# Side-chain swaps in a nanobody against a bacterial DUF2442 domain-containing protein

Target, a bacterial DUF2442 domain-containing protein: MLLEVVSANYLGAYKAFLTFNNGYQATVDLHDTVFHDPRIIFRPLRQPEYFKQFTVKLNTMCWENEADFAPEFLYDLALQQNGQMESGLKQAA

Starting nanobody, numbered sequentially along the chain: QVQLVESGGRLVQTGGSLRLSCAASGDTSNILNNGWFRQAPGKEREFVAAILVRSGSTYYADSVAGRFTISRDNAKNTVALQMNSLKPEDTAIYYCAALVWLSSGTVEYYWGQGTQVTVSS

Predicted complex (target, then binder):
Amino acid sequence: MLLEVVSANYLGAYKAFLTFNNGYQATVDLHDTVFHDPRIIFRPLRQPEYFKQFTVKLNTMCWENEADFAPEFLYDLALQQNGQMESGLKQAA
Amino acid sequence: QVQLVESGGRLVQTGGSLRLSCAASGDTSNILNNGWFRQAPGKEREFVAAILVRSGSTYYADSVAGRFTISRDNAKNTVALQMNSLKPEDTAIYYCAALVWLSSGTVEYYWGQGTQVTVSS
Repeated sequence: MLLEVVSANYLGAYKAFLTFNNGYQATVDLHDTVFHDPRIIFRPLRQPEYFKQFTVKLNTMCWENEADFAPEFLYDLALQQNGQMESGLKQAA
Repeated sequence: QVQLVESGGRLVQTGGSLRLSCAASGDTSNILNNGWFRQAPGKEREFVAAILVRSGSTYYADSVAGRFTISRDNAKNTVALQMNSLKPEDTAIYYCAALVWLSSGTVEYYWGQGTQVTVSS
């Protein structure tokens, strides 16, 4: 099964609540990702009002300027970030 | 397949509290999470809070974190949103939501009709 983002909701401060097609749901913090990537396509995302306008398109988070992230990248980042908050535990249902 | 009915929306003063309730009925066995969204006039619907059915973990938009609390009564299939320290910017129609795992292997949101919350200054 190809990994897909099926729902994404903005939480504020460059954070999103994601649901993946395998049932995993978690917060991802994209601040450092957006501010540390030098590519020009990501510069508008450094403005919070632009960043929050992401939608789910082509099975992932996508912005109007066609910036996106691979679902696998978002999944791995979410696991890393939530594992630290949950003592590194990741349990599939 | 899932029906959601919100209640409890009303006019309150700034700084006040309000509790919203949502009753779920129908085929509720595959609900992954329950949530609340809101929509102010002229704005897009925005996420407020979610609670995962299996783990009980909760998630909040930053704009409401620390002021709102989502809870779920699994036996009654009800979801509540306790809203404290209300501000005029919390004025919106509040929608109960359920994210449901479908037999096709995909997910779908089901929505209630909404309940109006108005916070006067």

All structures and outcomes below are computational predictions, and none has been tested experimentally.

## R54W

Arg54, in CDR2 of the binder, has no stable contact with the target. Swapping it for tryptophan greatly reduces predicted binding, and the starting nanobody remains the parent sequence. The variant cannot be placed reliably on the target, an effect that the contacts do not explain.

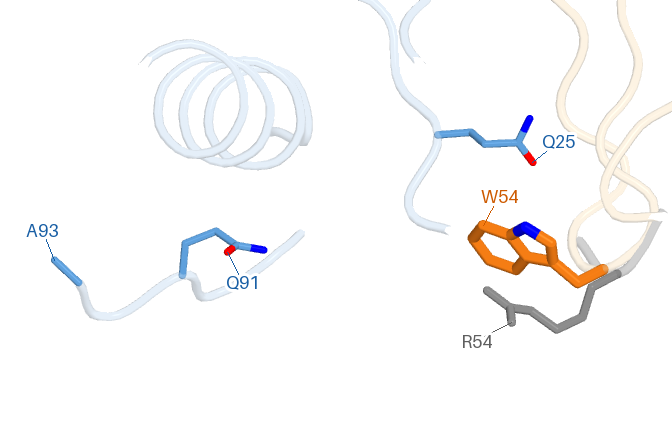
R54W beside target Gln25, Gln91 and Ala93, with the old side chain in gray, the new one in orange and target residues in blue. Throughout, dashed lines are the polar contacts of just the one model drawn; the text counts only contacts that most of the models share.

## N34D, R54S and W101M

Binder Asn34 (CDR1) and Arg54 make no lasting contacts, while Trp101 (CDR3) lies against target Asn21, Asn22 and Gly23. With all three swapped, the design comes out far ahead in the prediction and becomes the parent sequence.

Asp34 and Ser54 remain unengaged, Met101 only grazes target Phe20, Asn21 and Gly23, and binder Asn33 gains a hydrogen bond to target Gln25. Flexible methionine may fit beside this target loop more easily than a rigid indole, although no swap can be credited individually.

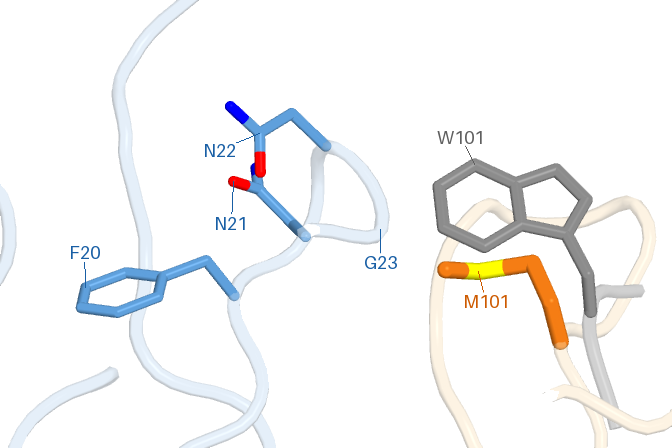
W101M beside target Phe20, Asn21, Asn22 and Gly23.

## D34N, S54I and M101F

Of these three binder residues, only Met101 reaches the target, brushing its Phe20, Asn21 and Gly23. Predicted binding is much weaker after the swaps, which are discarded. No dependable binding geometry emerges, and the effects of the lost charge and the two bulkier side chains cannot be separated.

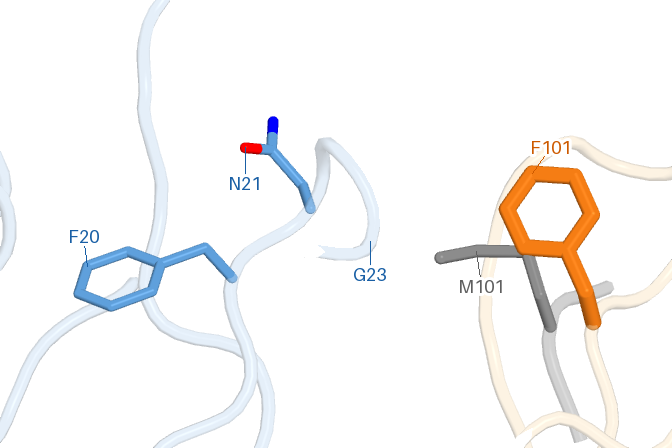
M101F overlaid on the parent pose, with target Phe20, Asn21 and Gly23.

## L99S, G105S and Y109N

In the binder's CDR3, Leu99 rests on target Thr19, Gly105 skims target Asn21, and Tyr109 hydrogen-bonds to target Asn9. The combination is predicted to be strongly deleterious and is dropped. Its placement is uncertain, but the shorter, polar residues at 99 and 109 plausibly give up both nonpolar packing and the reach needed for the hydrogen bond.

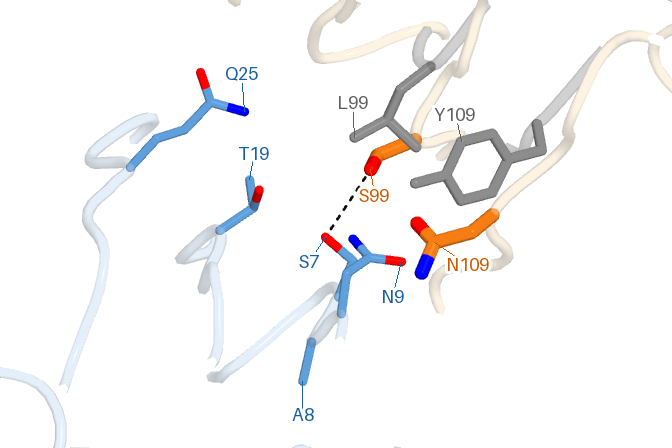
Y109N and L99S with target Ser7, Asn9 and Thr19.

## S57K, M101W and E108Q

Binder Ser57 (CDR2) and Glu108 (CDR3) have no regular partners, and Met101 lightly touches target Phe20, Asn21 and Gly23. This design comes out behind in the prediction, so the parent sequence stands.

Trp101 settles on target Asn22 and Gly23, and Lys57 just reaches target Asn82. Elsewhere, binder Leu52 and Tyr59 lose their packing on target Phe17 and Ala26, respectively. The large indole may gain local contact at the cost of shifting CDR2, though the other swaps could contribute.

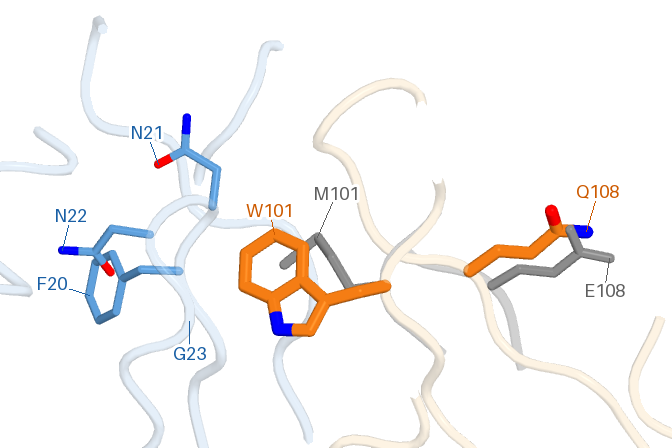
M101W and E108Q with target Phe20, Asn21, Asn22 and Gly23.

## L102R

Leu102 sits in the binder's CDR3 without consistently touching the target. Arginine here sharply reduces predicted binding and is not kept.

Arg102 finds no partner either. However, binder Tyr109 trades its hydrogen bond to target Asn9 for packing on target Ser7, framework Asp62 loses its salt bridge to target Lys15, and binder Tyr59 leaves target Ala26. The swap therefore seems to act indirectly, perhaps by altering the loop and how the nanobody sits.

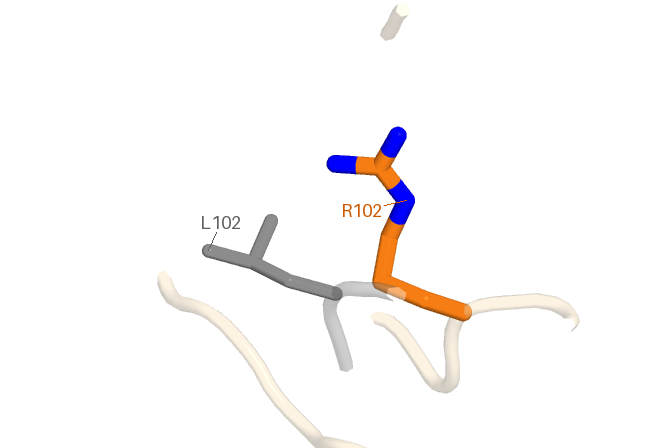
L102R, with no target residue near enough to be drawn.

## L52Y

Binder Leu52, in CDR2, lies against target Phe17 and Gln25. The tyrosine variant falls far behind in the prediction, and leucine stays. The complex is no longer well defined, suggesting that a site suited to a compact aliphatic group cannot accommodate a longer, rigid ring with a polar tip.

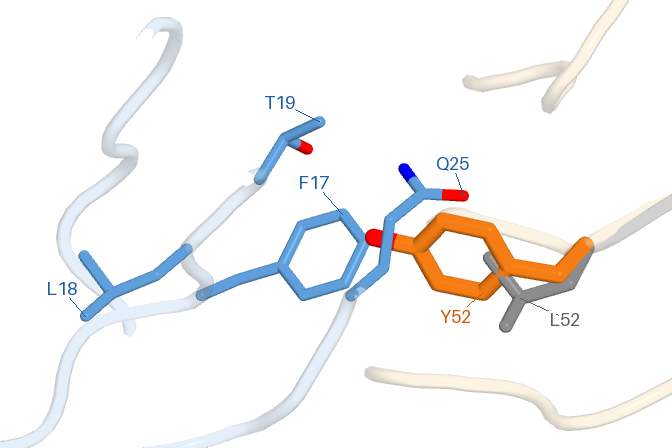
L52Y overlaid on the parent pose, with target Phe17, Thr19 and Gln25.

## L32V, S57R and V107P

In the binder, Leu32 (CDR1) brushes target Thr19 and Gln25, Ser57 is unengaged, and Val107 (CDR3) meets target Val6. Together the swaps make predicted binding much weaker, and none is retained.

Pro107 still meets target Val6, Val32 grazes only target Gln25, and Arg57 finds no stable partner. Binder Asn33 loses its hydrogen bond to target Gln25, and Leu52 parts from target Phe17. Proline and β-branched valine both restrict the backbone, so they may distort their loops.

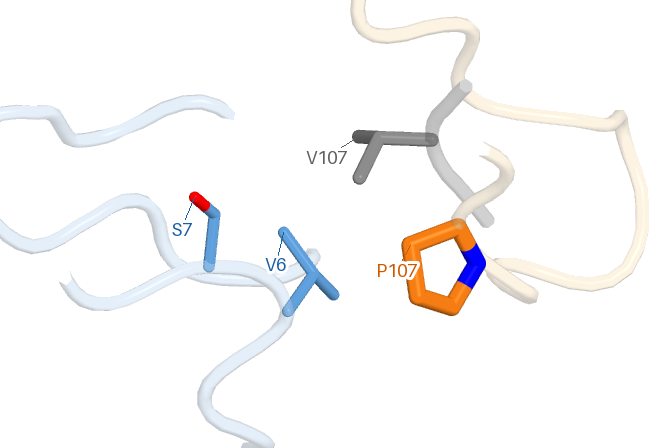
V107P beside target Val6 and Ser7.

## V107A

This swap trims binder Val107, which rests on target Val6. Predicted binding is improved, and the design becomes the parent sequence. Ala107 keeps the same contact, while binder Leu32 gains a backbone hydrogen bond to target Gln25. A methyl group is apparently enough here, and its smaller size may let the binder seat more closely.

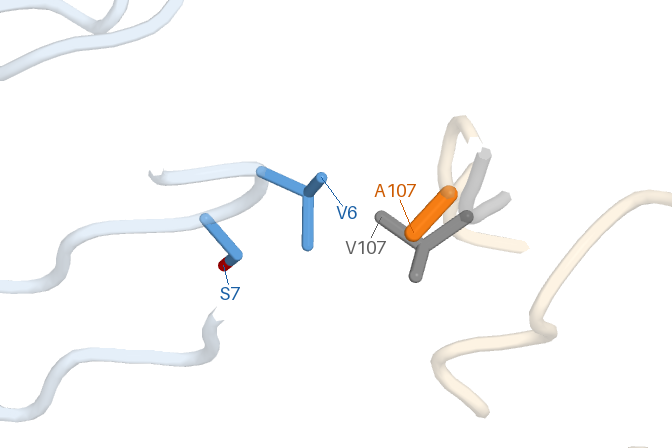
V107A beside target Val6 and Ser7.

## T106I, A107L and Y109F

Binder Thr106 grazes target Val6, Ala107 sits against it, and Tyr109 hydrogen-bonds to target Ser7 and Asn9. This more hydrophobic CDR3 is predicted to be highly deleterious and is set aside. No reliable complex is obtained. Phenylalanine lacks the hydrogen-bonding hydroxyl and leucine adds bulk where trimming helped, so either could be responsible.

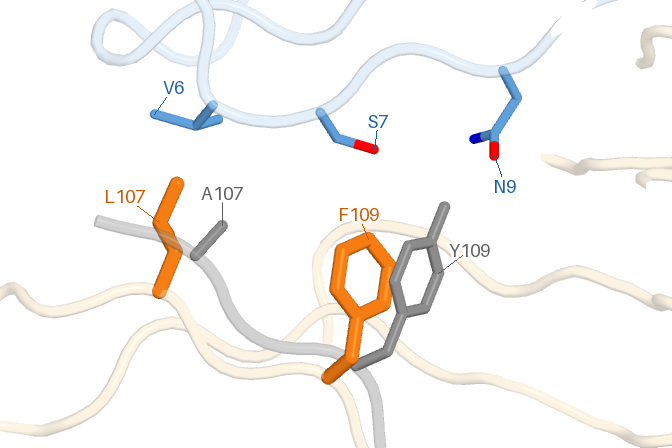
Y109F and A107L overlaid on the parent pose, with target Val6, Ser7 and Asn9.

## L32A, Y59I and E108Q

Binder Leu32 makes a backbone hydrogen bond to target Gln25, Tyr59 (CDR2) lies on target Phe17 and Ala26, and Glu108 has no lasting contact. The design comes out ahead in the prediction, and all three swaps enter the parent sequence.

Ala32 preserves the backbone bond, Ile59 contacts target Leu11 and Phe17, and Gln108 stays unengaged. Binder Asn33 gains packing on target Phe17, as does Met101 on target Val6, while Tyr109 gives up its bond to target Ser7. Branched, nonpolar isoleucine plausibly suits the hydrophobic patch it now touches, but its contribution is not isolated.

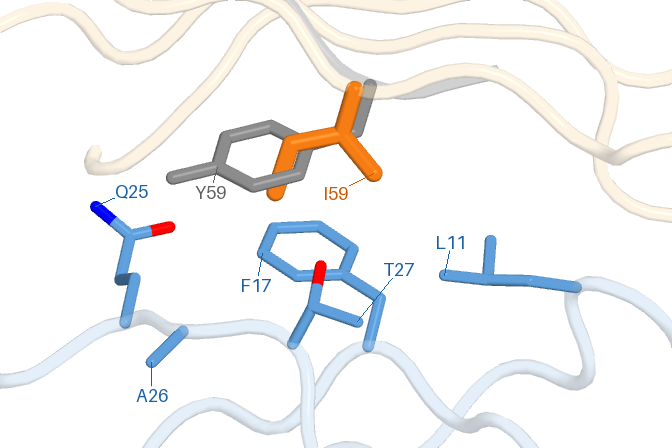
Y59I with target Leu11, Phe17 and Ala26.

## L52N, L99H and Y109H

Binder Leu52 contacts target Phe17 and Gln25, Leu99 contacts target Ser7 and Thr19, and Tyr109 hydrogen-bonds to target Asn9. Predicted binding is greatly reduced by the swaps, leaving the parent sequence in place. The binding mode is unresolved. Making both leucines polar probably weakens packing on the target's strands, and His109 may be too short to replace tyrosine.

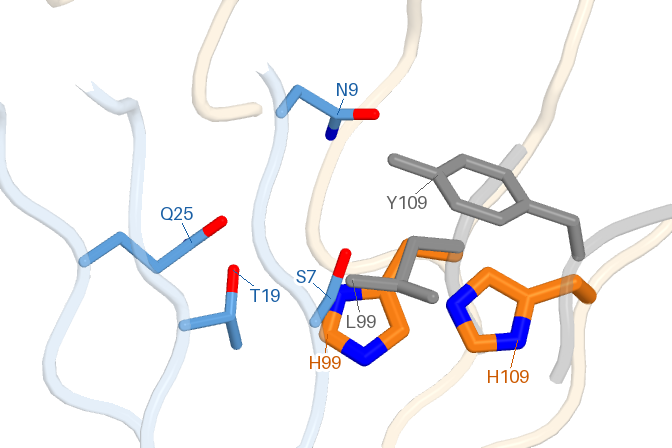
Y109H and L99H overlaid on the parent pose, with target Ser7, Asn9 and Thr19.

## L99K

Here only binder Leu99, which covers target Ser7 and Thr19, is changed. Lysine is predicted to be strongly deleterious and is not carried forward. The nanobody has no convincing position on the target, possibly because burying a charge against these neutral residues strips away its water without offering a salt bridge.

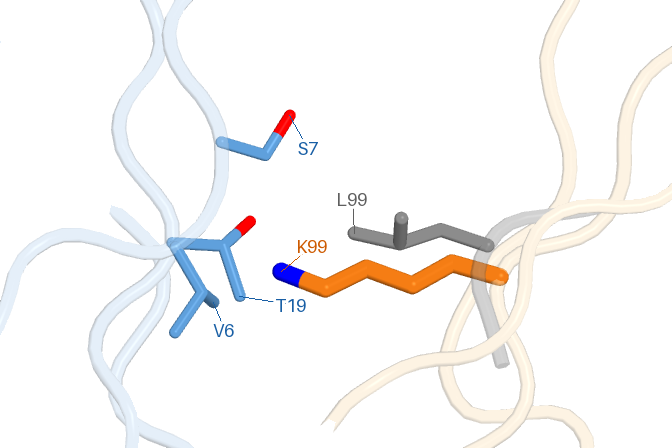
L99K overlaid on the parent pose, with target Val6, Ser7 and Thr19.

## N33R, L52N and T106M

Binder Asn33 and Leu52 both touch target Phe17 and Gln25, with Asn33 hydrogen-bonding to the latter, while Thr106 skims target Val6. The design lands far behind the parent sequence in the prediction and is dropped. Its contacts cannot be assigned with confidence. Arginine may be too long to reproduce the hydrogen bond, and Asn52 offers less nonpolar surface than leucine.

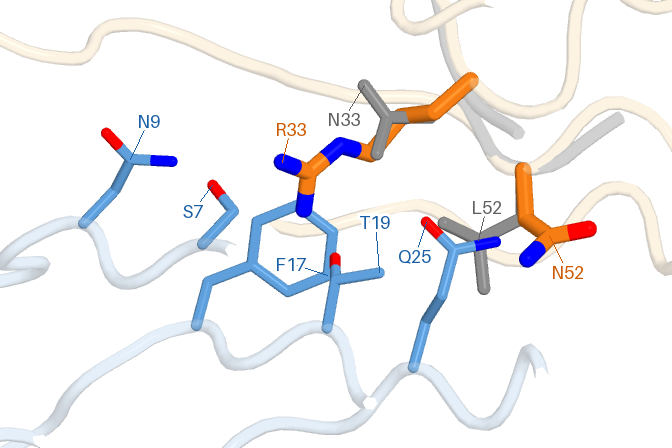
N33R and L52N overlaid on the parent pose, with target Phe17, Thr19 and Gln25.

## A32I, A50P and I59L

Binder Ala32 forms the backbone bond to target Gln25, Ala50 (CDR2) abuts target Phe17, and Ile59 spans target Leu11 and Phe17. Much weaker binding is predicted for the variant, so it is rejected. Its orientation is uncertain. Proline removes a backbone NH and could disturb the binder strand at position 50, although the other swaps may also matter.

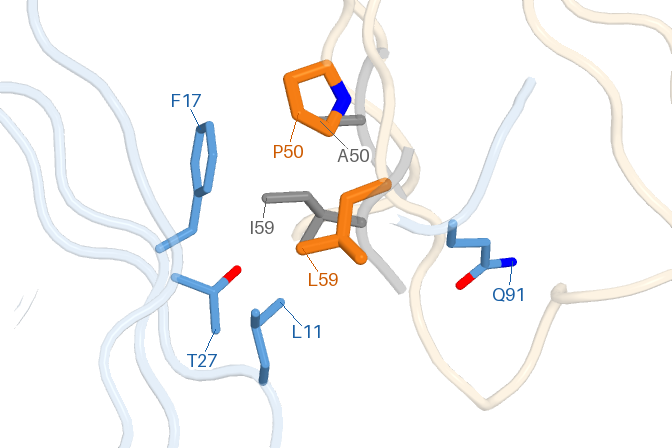
I59L and A50P with target Leu11, Phe17 and Thr27.

## A50L, S54E and Y109N

Binder Ala50 touches target Phe17, Ser54 has no stable partner, and Tyr109 hydrogen-bonds to target Asn9. The swaps reduce predicted binding substantially and are not adopted.

Leu50 still touches target Phe17, but binder Asn33 and framework Phe47 lose contact with that ring, as though the larger side chain holds it away. Neither Glu54 nor Asn109 engages the target, and binder Ala32 loses its bond to target Gln25. Crowding and lost hydrogen bonds may both contribute.

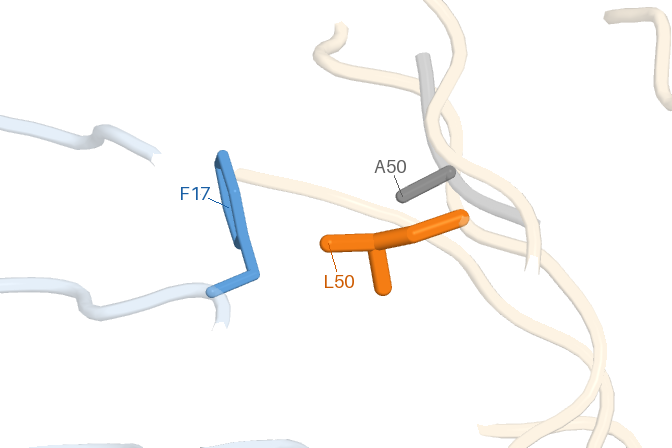
A50L beside target Phe17.

## M101F

Binder Met101 now lies against target Val6 and Asn21. With phenylalanine as the only swap, predicted binding is weaker, and methionine is retained. The ring contacts target Thr19 and Gly23 instead. Together with the tryptophan designs, this suggests that a slender, flexible chain fits here better than an aromatic one.

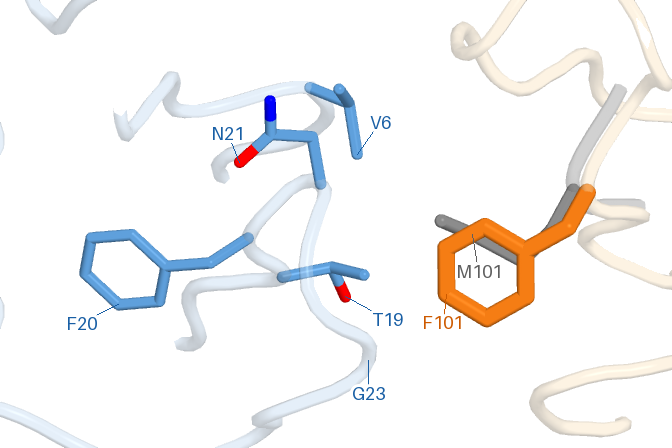
M101F with target Val6, Thr19, Asn21 and Gly23.

## G105Y, T106S and Y109F

Binder Gly105 lightly touches target Glu4, Val6 and Asn21, Thr106 brushes target Val6, and Tyr109 hydrogen-bonds to target Asn9. The design comes out far behind in the prediction, and the parent sequence is kept. No trustworthy arrangement is found. Tyr105 may crowd or stiffen the loop, while Phe109 cannot supply the side-chain hydrogen bond.

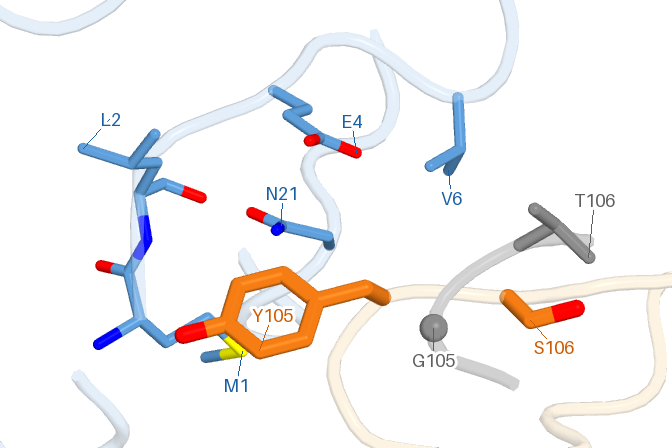
G105Y and T106S overlaid on the parent pose, with target Glu4, Val6 and Asn21.

## L32A, N34D, R54S, Y59I, W101M, V107A and E108Q combined

The best design overall carries these swaps. Its interface is modelled with confidence, and its predicted binding is much stronger than that of the starting nanobody.

Final sequence: QVQLVESGGRLVQTGGSLRLSCAASGDTSNIANDGWFRQAPGKEREFVAAILVSSGSTIYADSVAGRFTISRDNAKNTVALQMNSLKPEDTAIYYCAALVMLSSGTAQYYWGQGTQVTVSS

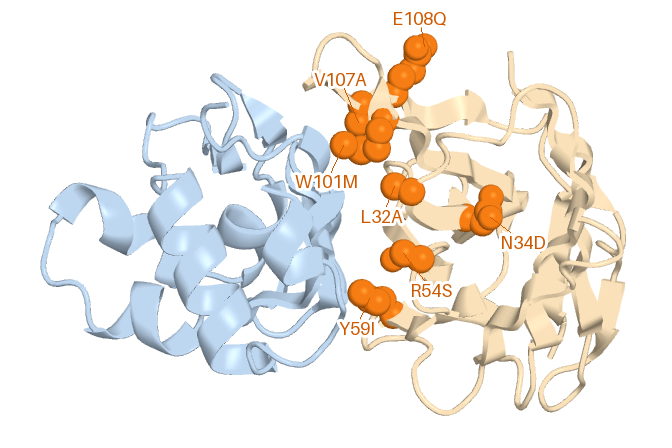
The whole final complex, with the target in pale blue, the binder in pale orange and side chains that differ from the start as orange spheres.

The predictions favor a binder that surrounds target Phe17 and Leu11 with closely fitted nonpolar groups: small Ala50, aliphatic Leu52 and Ile59, and aromatic framework Phe47. Polar contacts border this patch. Binder Ala32 and Asn33 hydrogen-bond to target Gln25, and acidic Asp62 pairs with target Lys15 while bonding backbone to backbone with target Leu11. Binder Tyr109 hydrogen-bonds to target Asn9, against which framework Phe37 and Phe47 also rest. The framework contacts at 37, 47 and 62 are never varied, so their preferences remain untested.

In CDR3, the predictions favor uncharged leucine at 99 over target Ser7 and Thr19, flexible methionine at 101 against target Val6 and Asn21, and small alanine at 107 on target Val6. They disfavor tyrosine at binder position 52, lysine at 99 and aromatic rings at 101. Every design that replaces binder Ala50 or Tyr109 also falls far behind, though always alongside other swaps. Positions without direct contacts need care too, since tryptophan at 54 and arginine at 102 each greatly reduce predicted binding.